Tuning an antibody against an ABM domain protein from Ilumatobacter

The starting design is an antibody Fv that sits across helices and strands of its target, an ABM domain-containing protein from Ilumatobacter, making contact through its heavy chain. Nothing here comes from a binding experiment: every structure and outcome is a computed prediction.

Target: MTLMLAHEDYVQRGRRNYGQIMLIVAGSIITESGGREPFFNAVQPMVSATREEPGCHEYAFTPDPTDDNRVLLYELWEDQAALDRHFSSAHMADWQEKRKCLAIARASIKKYTISSVADLG

Starting design: VH: QVQLVQSGAEVKKPGSSVKVSCKASGGTSRDYTISWVRQAPGQGLEWMGGIILYFGIANYAQKFQGRVTITADESTSTAYMELSSLRSEDTAVYYCAREGQDPNGSDYFDVWGQGTMVTVSS VL: QSVLTQPPSVSGAPGQRVTISCTGGNSNIVSGEGFHWYQQLPGAAPKLLIYGNDERASGVPDRFSGSQSGTSASLAITGLQADDEADYYCQSDDDKTASDFFGGGTQLTVL

Predicted structure:
């Protein structure tokens, strides 16, 4: 009984948020040779703090398993206001200072406005 | 509502460097790129590079790799482009431009600065 | 070095229709790619006219229109006005690997 009610609430909240204009920020960051591990070490405090922000549904940096210099990122935000608050956060400011010392070669990152969602599992 | 205001014209000698500023106002988002595009007299537009404000990461056109540095100062909402080892061929108007966002993730320049004339002569 | 080819100039009389072509090279076309168009009035910064092949930027009158066919894009201007005398640049939204390429530009003269 209790498990069924909790599941119903979770599913309804998730799907209703997708009916509003939610945002994905996704892409890749390329480091210089040997730069990926220091990147992950430096980014962890920002990731941890960001996941606690209201309106942050997903926030992940992961290694590309086939390219030792490539970091994949995926973010899911409730709306533009949530993303704007994220940009003004203290942990983003701290990250901006830390990243200046990292061996980052280039990046390709985009923001996507979600028009529809289909559940594939 | 975003406006980009650039620093004033500069006259430089060959071999020196120039640093042009681009101050953004009228918006608070950092989910865009500030790009730099130059135009030599009577010539077309040439993309030099851009900085992804969300992460502060710069990308450069290969032609300018090693001579151009693009940075941003988040506290003043200002992007900078510095071009070193100047030559007479670098005489141009230098524009900053915001890379727009659309639902399909396309990259186009929706807001432009007024331009900064840089003249390189002895 | 632009891989997008535009005619160097076009002309028309007030009230007429003109078109400006933009043709990509053999390897520049990806399905779903967009072409963008900019107007540069004399002495001014470029201004976005058309993005995503056929979407007008805010404040751009509907006598400006864009289209795309295969490796080519076209900007059409109907009801030509003296104030349309400017340079026009195309840009292809290719795969983002350092290639926000502009065409060479087209000078529009209004007679």
């Amino acid at each position: 009984m209790t498990l069924m009610l909790a599941h119903e609430d979770y599913v309804q909240r998730g799907r209703r948020n997708y009916g509003q204009i939610m945002l994905i920020v996704a892409g890749s960051i390329i480091t210089e040779s040997g730069g990926r591990e220091p990147f992950f070490n430096a980014v962890q405090p920002m990731v941890s703090a960001t996941r606690e922000e209201p309106g942050c549904h997903e926030y992940a940096f992961t290694p590309d398993p086939t390219d030792d210099n490539r970091v994949l990122l995926y973010e899911l935000w409730e709306d533009q206001a949530a993303l704007d608050r994220h940009f003004s956060s203290a942990h983003m400011a701290d990250w901006q200072e830390k990243r200046k010392c990292l061996a980052i070669a280039r990046a390709s990152i985009k923001k996507y406005t979600i028009s529809s969602v289909a559940d594939l599992g | 509502q975003v406006q980009l205001v650039q620093s004033g014209a500069e006259v430089k000698k060959p071999g020196s460097s120039v640093k042009v500023s681009c101050k953004a106002s009228g918006g608070t988002s950092r989910d865009y790129t500030i790009s730099w595009v130059r135009q030599a007299p009577g010539q077309g537009l040439e993309w030099m590079g851009g900085i992804i404000l969300y992460f502060g990461i710069a990308n450069y056109a290969q032609k300018f790799q090693g001579r151009v540095t693009i940075t941003a100062d988040e506290s003043t909402s200002t992007a900078y482009m510095e071009l070193s080892s100047l030559r007479s061929e670098d005489t141009a108007v230098y524009y900053c431009a915001r890379e727009g966002q659309d639902p399909n993730g396309s990259d186009y320049f929706d807001v432009w600065g007024q331009g900064t004339m840089v003249t390189v002569s002895s | 070095q632009s891989v997008l080819t535009q005619p160097p100039s076009v002309s028309g009389a007030p009230g007429q229709r003109v078109t400006i072509s933009c043709t990509g090279g053999n390897s520049n076309i990806v399905s779903g790619e967009g072409f963008h168009w900019y107007q540069q009035l004399p002495g001014a910064a470029p201004k976005l006219l058309i993005y995503g092949n056929d979407e007008r930027a805010s404040g751009v009158p509907d006598r400006f229109s864009g289209s795309q066919s295969g490796t080519s894009a076209s900007l059409a201007i109907t009801g030509l006005q003296a104030d349309d005398e400017a340079d026009y640049y195309c840009q292809s939204d290719d795969d983002k690997t350092a290639s926000d390429f502009f065409g060479g530009g087209t000078q529009l003269t209004v007679l």

Residues are numbered sequentially along each chain, not by an antibody scheme. In CDR-H2, heavy-chain Y54 lies against target V25, L83, H86 and F87 and hydrogen-bonds to target E75. Heavy-chain F55 and I57 cover neighboring hydrophobic surface, and heavy-chain N59 hydrogen-bonds to the backbone of target A107. Heavy-chain D31 in CDR-H1 and D107 in CDR-H3 form salt bridges with target K111 and K110, respectively.

Each variant is built on and compared with the best design so far, the working design.

Would heavy-chain D31F with N59I count as affinity maturation? Prediction: no, affinity erodes. Heavy-chain D31 pairs with target K111 and hydrogen-bonds to target Q80, while heavy-chain N59 holds the backbone of target A107. Hydrophobic side chains can do none of this, which may be why the variant finds no reliable pose. Either substitution could be responsible.

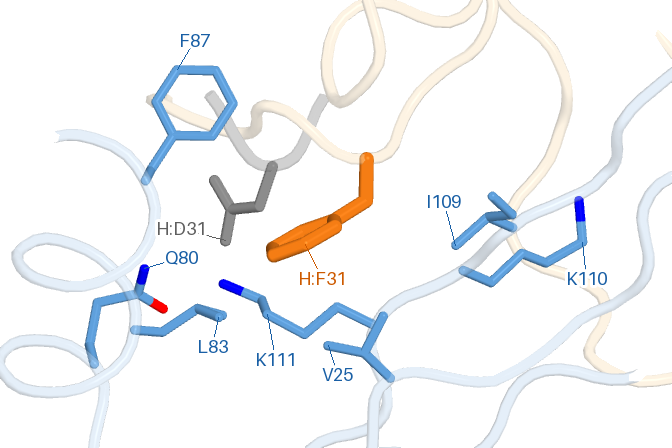
Heavy-chain D31F near target Q80, L83, F87 and K111, with the old side chain gray, the new one orange and target residues blue. The close-ups each come from a single predicted structure, whose polar contacts are dashed; the text goes by what most predictions agree on, which may be fewer bonds.

Does heavy-chain D31Y with D107Y give the target a stronger partner? Prediction: no, a weaker one. The aspartates form salt bridges with target K111 and K110, and with tyrosines in their place the antibody cannot be positioned with confidence. Tyrosine can hydrogen-bond but is uncharged, so lost charge pairing is a plausible cause.

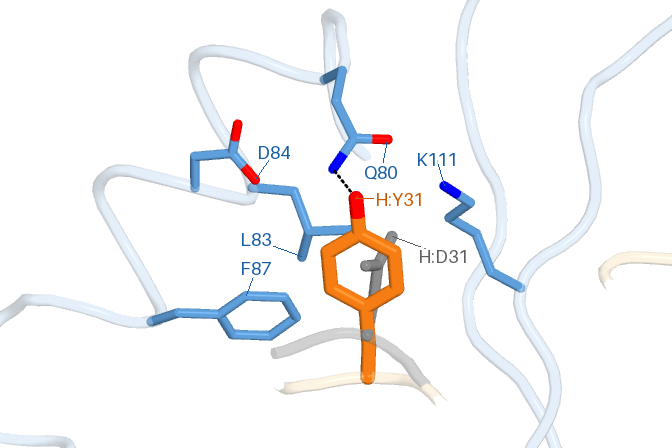
Heavy-chain D31Y near target Q80, L83, D84, F87 and K111.

What does heavy-chain S29G do to target engagement? Prediction: probably nothing. This CDR-H1 serine only grazes target Q80, D84 and F87, and glycine makes no lasting contact. Heavy-chain F55 also slips off target W95, at no apparent cost. The working design keeps its serine.

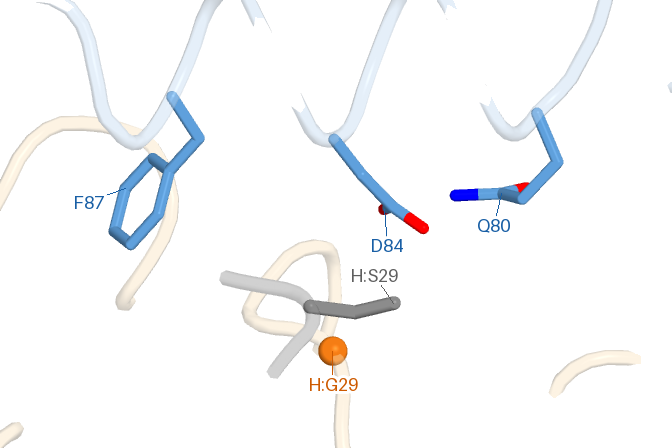
Heavy-chain S29G near target Q80, D84 and F87.

Heavy-chain P103N: keep or toss? Prediction: keep, binding improves. The CDR-H3 proline just brushes target T113 and the asparagine has no regular partner, but heavy-chain Q101 now rests against target K110. Removing proline's rigid ring may let the loop settle differently. P103N enters the working design.

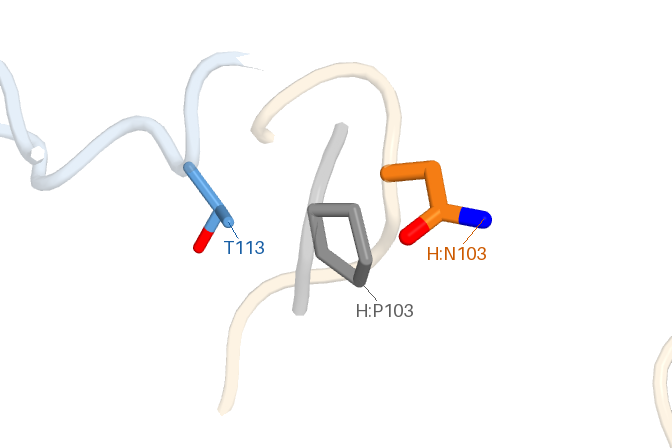
Heavy-chain P103N near target T113.

Is heavy-chain E99T an affinity-maturing change? Prediction: no, affinity stays flat. Neither side chain at this CDR-H3 position holds on to the target, which fits the result, although heavy-chain S29 loses a hydrogen bond to target Q80. The substitution is not carried forward.

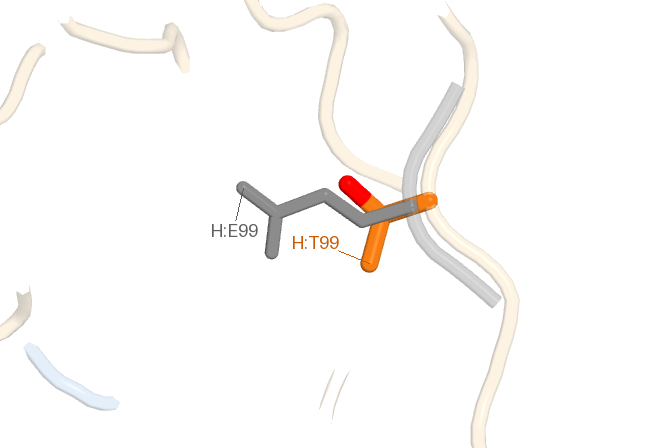
Heavy-chain E99T, with no target residue close enough to draw.

Would the target find a stronger partner in heavy-chain Y54L? Prediction: no, an equivalent one. In this comparison the tyrosine is modelled against target F87, with its backbone hydrogen-bonded to target Q96, and leucine does the same. Heavy-chain L53 and E74 gain contact with target Q96, while heavy-chain D31 nears the like-charged target D84. Leucine seems large enough to stand in, but tyrosine stays.

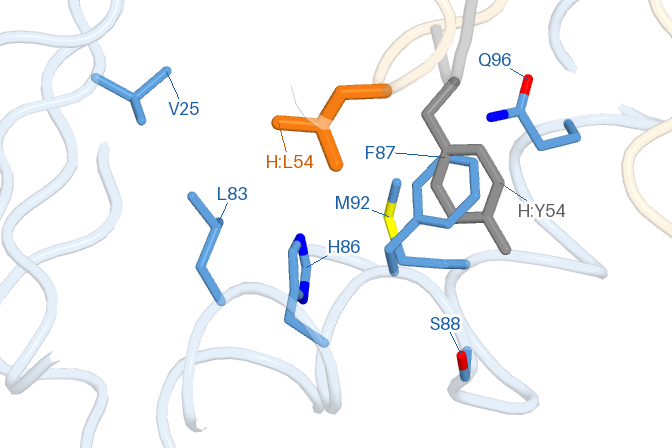
Heavy-chain Y54L near target V25, L83, H86, F87, M92 and Q96.

How does engagement respond to heavy-chain S29M with I52L? Prediction: it probably weakens. Methionine gives up the serine's hydrogen bond to target Q80. The CDR-H2 leucine keeps target A107 and adds target I109, and light-chain A98 reaches target R106. However, heavy-chain D31 stops packing against target K111, and heavy-chain I57 leaves target I29. These losses may outweigh the gains, and neither substitution is adopted.

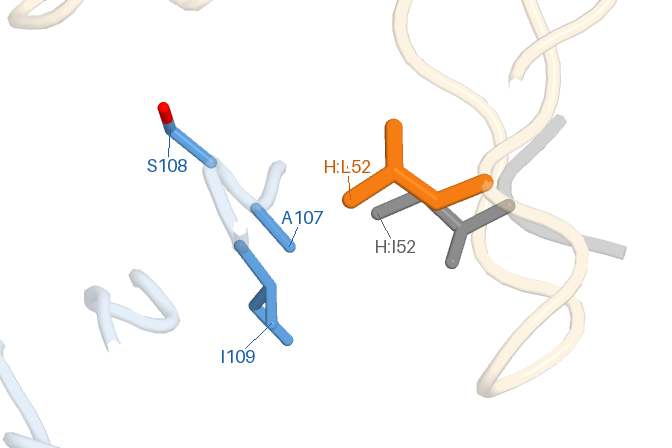
Heavy-chain I52L near target A107, S108 and I109.

Heavy-chain A58V with G105I: keep or toss? Prediction: keep, binding strengthens. Valine, like alanine, only skims target A105 and R106, and isoleucine loses the glycine's backbone hydrogen bond to target K110. The gains lie elsewhere in CDR-H3: heavy-chain Q101 trades packing on target K110 for a hydrogen bond to target K111, while heavy-chain N104 and S106 bond to the target T113 backbone and target K110, respectively. The loop may be better shaped for this strand, though the credit cannot be divided. Both substitutions join the working design.

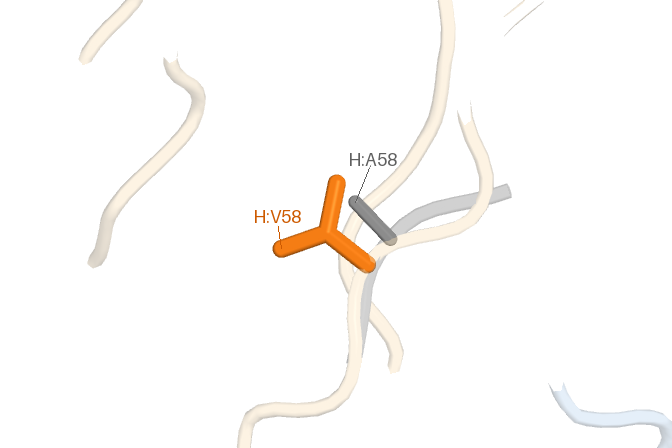
Heavy-chain A58V, with no target residue near enough to show.

Does heavy-chain F55L with N59H mature affinity? Prediction: no, it erodes affinity badly. Leucine still touches target F61 and I109 but loses the phenylalanine's packing against target L73 and W95. Histidine stays beside target R106 without the asparagine's bond to the target A107 backbone. The antibody shifts, and heavy-chain D31 and Q101 lose their hydrogen bonds to target Q80 and K111, suggesting that a disturbance in CDR-H2 spreads across the interface.

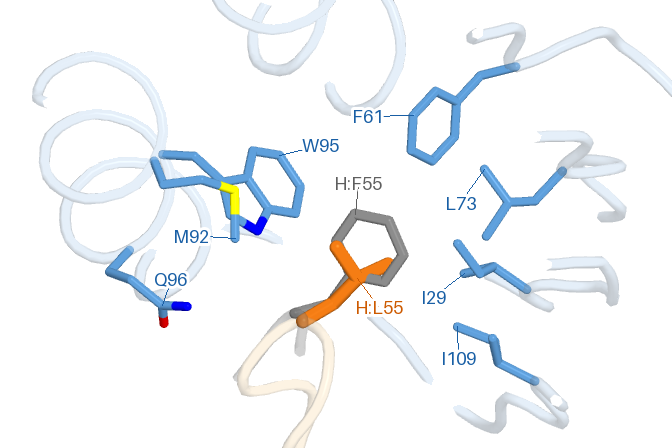
Heavy-chain F55L near target F61, L73, W95 and I109.

Does heavy-chain I57T make the antibody a stronger partner? Prediction: no, a far weaker one. The isoleucine nestles among target I29, I104 and A107, and with threonine no dependable pose emerges. Threonine is also branched, but smaller and polar, so this patch probably needs hydrophobic bulk.

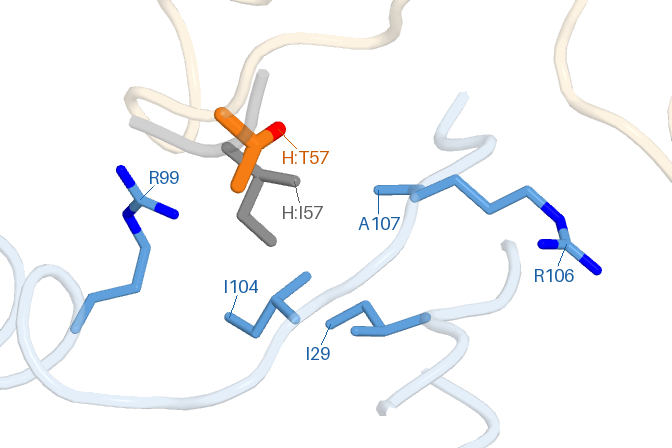
Heavy-chain I57T near target I29, I104 and A107.

What follows for engagement from heavy-chain F55Q with N59Y? Prediction: probably much weaker engagement. Glutamine puts a polar amide where phenylalanine meets target F61, L73, W95 and I109, and tyrosine replaces the compact asparagine that bonds to target A107. Either could be a poor fit, and the variant has no clear placement to distinguish them.

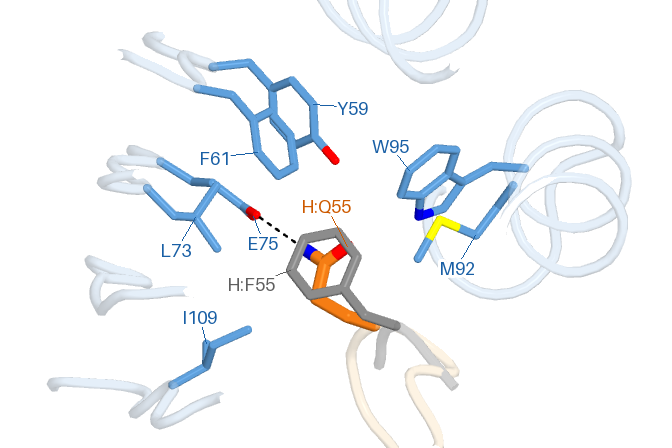
Heavy-chain F55Q near target F61, L73, W95 and I109.

Heavy-chain F55L with light-chain D100E: keep or toss? Prediction: keep, binding improves. Leucine lets go of target F61 and L73 but packs against target W95 and I109, and its backbone now bonds to target W95 as well as R99. Heavy-chain Y54 leaves target F87, and heavy-chain D31 nears target D84. Neither acidic residue at the CDR-L3 position makes lasting contact, so the source of the gain is uncertain. Both substitutions go forward, and the tolerance for leucine casts suspicion on N59H in the earlier pairing.

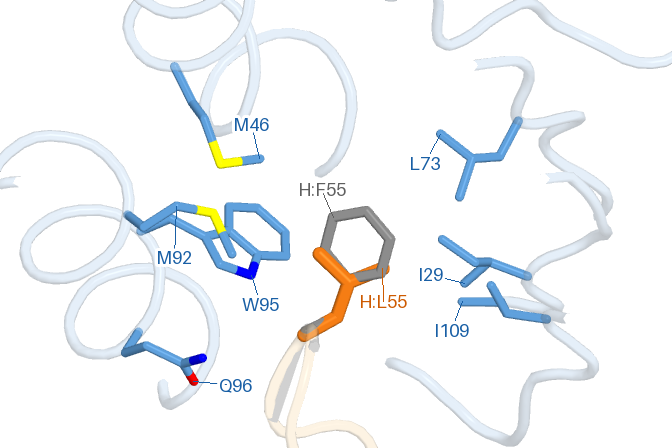
Heavy-chain F55L near target L73, M92, W95 and I109.

Would light-chain D94N qualify as affinity maturation? Prediction: yes, affinity rises. The substitution removes a negative charge from CDR-L3, but neither aspartate nor asparagine consistently touches the target, so the contacts do not explain the gain. D94N becomes part of the working design.

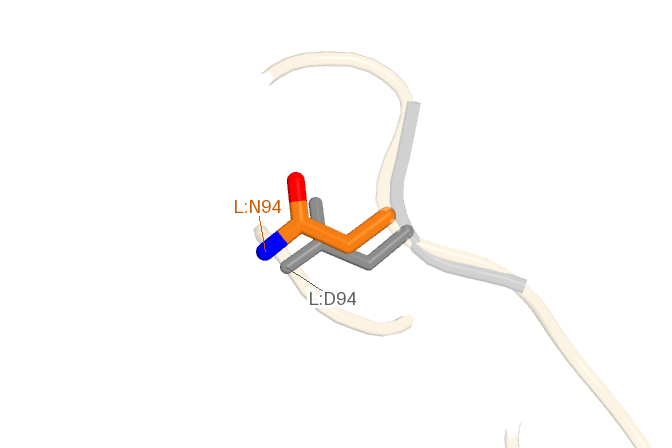
Light-chain D94N, with no target residue within drawing range.

Does the target get a stronger partner from heavy-chain Y54V? Prediction: no, a much weaker one. In the working design, tyrosine fits among target V25, L83 and M92 and hydrogen-bonds to target E75 and H86. With valine, the binding position becomes uncertain. Since leucine is tolerated in an earlier design, the missing hydroxyl is unlikely to be the whole story; valine may be too short or branch too near the backbone.

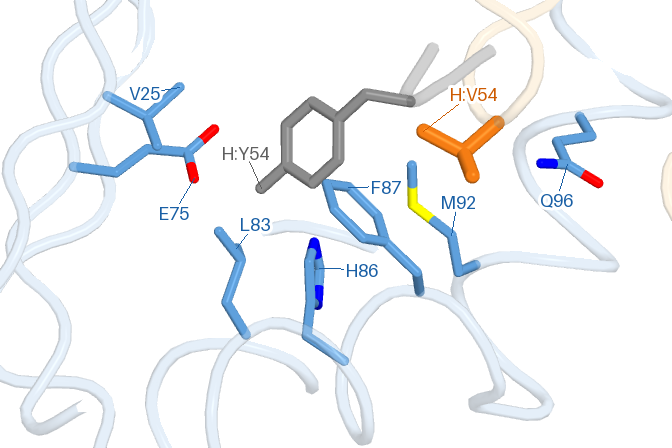
Heavy-chain Y54V near target V25, E75, L83, H86 and M92.

What happens to engagement with heavy-chain N59Y and light-chain T97E? Prediction: it probably drops sharply. Tyrosine lies against target A105 and R106 but forfeits the bond to the target A107 backbone, and glutamate loses the threonine's faint contact with target R106. The antibody shifts, gaining backbone bonds from CDR-H3 to target K110 while heavy-chain S29 and D31 lose hydrogen bonds to target D84 and Q80. The resemblance to the N59H variant points toward heavy-chain position 59, though it is never changed alone.

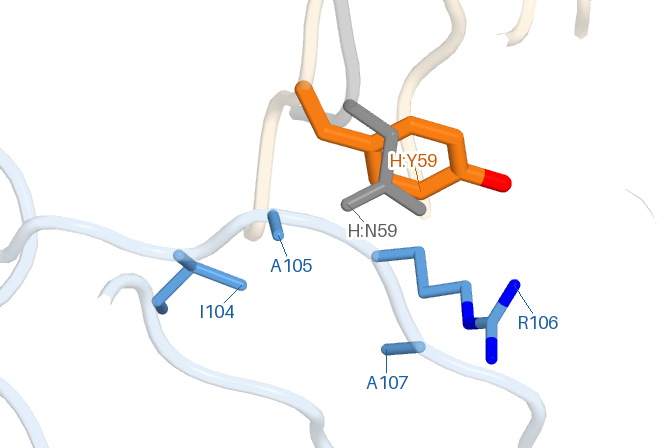
Heavy-chain N59Y near target A105, R106 and A107, with the old binder laid onto the new pose.

Heavy-chain D107W: keep or toss? Prediction: toss, binding worsens. The aspartate's salt bridge to target K110 gives way to glancing contact with target S108 and K110. Heavy-chain S29 and light-chain K96 also lose hydrogen bonds to target D84 and R106. Together with the D107Y variant, this suggests that an aromatic ring cannot replace the charge here.

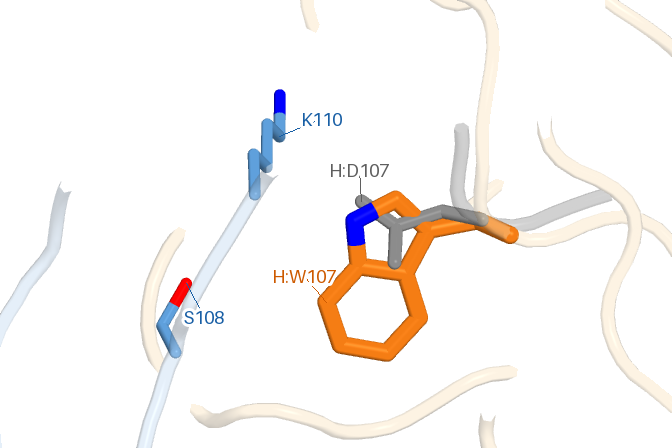
Heavy-chain D107W near target S108 and K110.

The best design overall carries heavy-chain F55L, A58V, P103N and G105I with light-chain D94N and D100E. It is predicted to bind far better than the starting design, and its interface is modelled with confidence.

Final design: VH: QVQLVQSGAEVKKPGSSVKVSCKASGGTSRDYTISWVRQAPGQGLEWMGGIILYLGIVNYAQKFQGRVTITADESTSTAYMELSSLRSEDTAVYYCAREGQDNNISDYFDVWGQGTMVTVSS VL: QSVLTQPPSVSGAPGQRVTISCTGGNSNIVSGEGFHWYQQLPGAAPKLLIYGNDERASGVPDRFSGSQSGTSASLAITGLQADDEADYYCQSDNDKTASEFFGGGTQLTVL

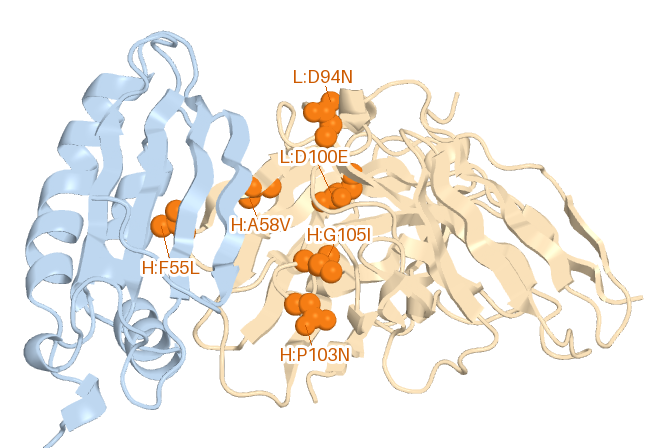
The whole final complex, with the target pale blue, the binder pale orange and side chains that differ from the start as orange spheres.

For this target, the predictions favor a hydrophobic CDR-H2 flanked by polar contacts. Heavy-chain position 54 suits a sizeable side chain, with tyrosine reaching target E75 and H86 and leucine a tolerated alternative. Heavy-chain position 55 takes leucine or phenylalanine against target W95 and I109, and position 57 favors isoleucine against target I29, I104 and A107. Beside them, heavy-chain N59 offers a small amide to the target A107 backbone.

The target's strand lysines favor acidic partners: heavy-chain D31 for K111, and heavy-chain D107 with light-chain E33 and D95 for K110. Heavy-chain Q101, N104 and S106 add hydrogen bonds along that strand, and residues with little direct contact are worth varying, since several predicted gains involve them. The changes to avoid are valine at heavy-chain 54, threonine at 57 and aromatics at 107, along with, on the evidence of paired substitutions only, aromatics at heavy-chain 31, glutamine at 55 and bulkier replacements for N59.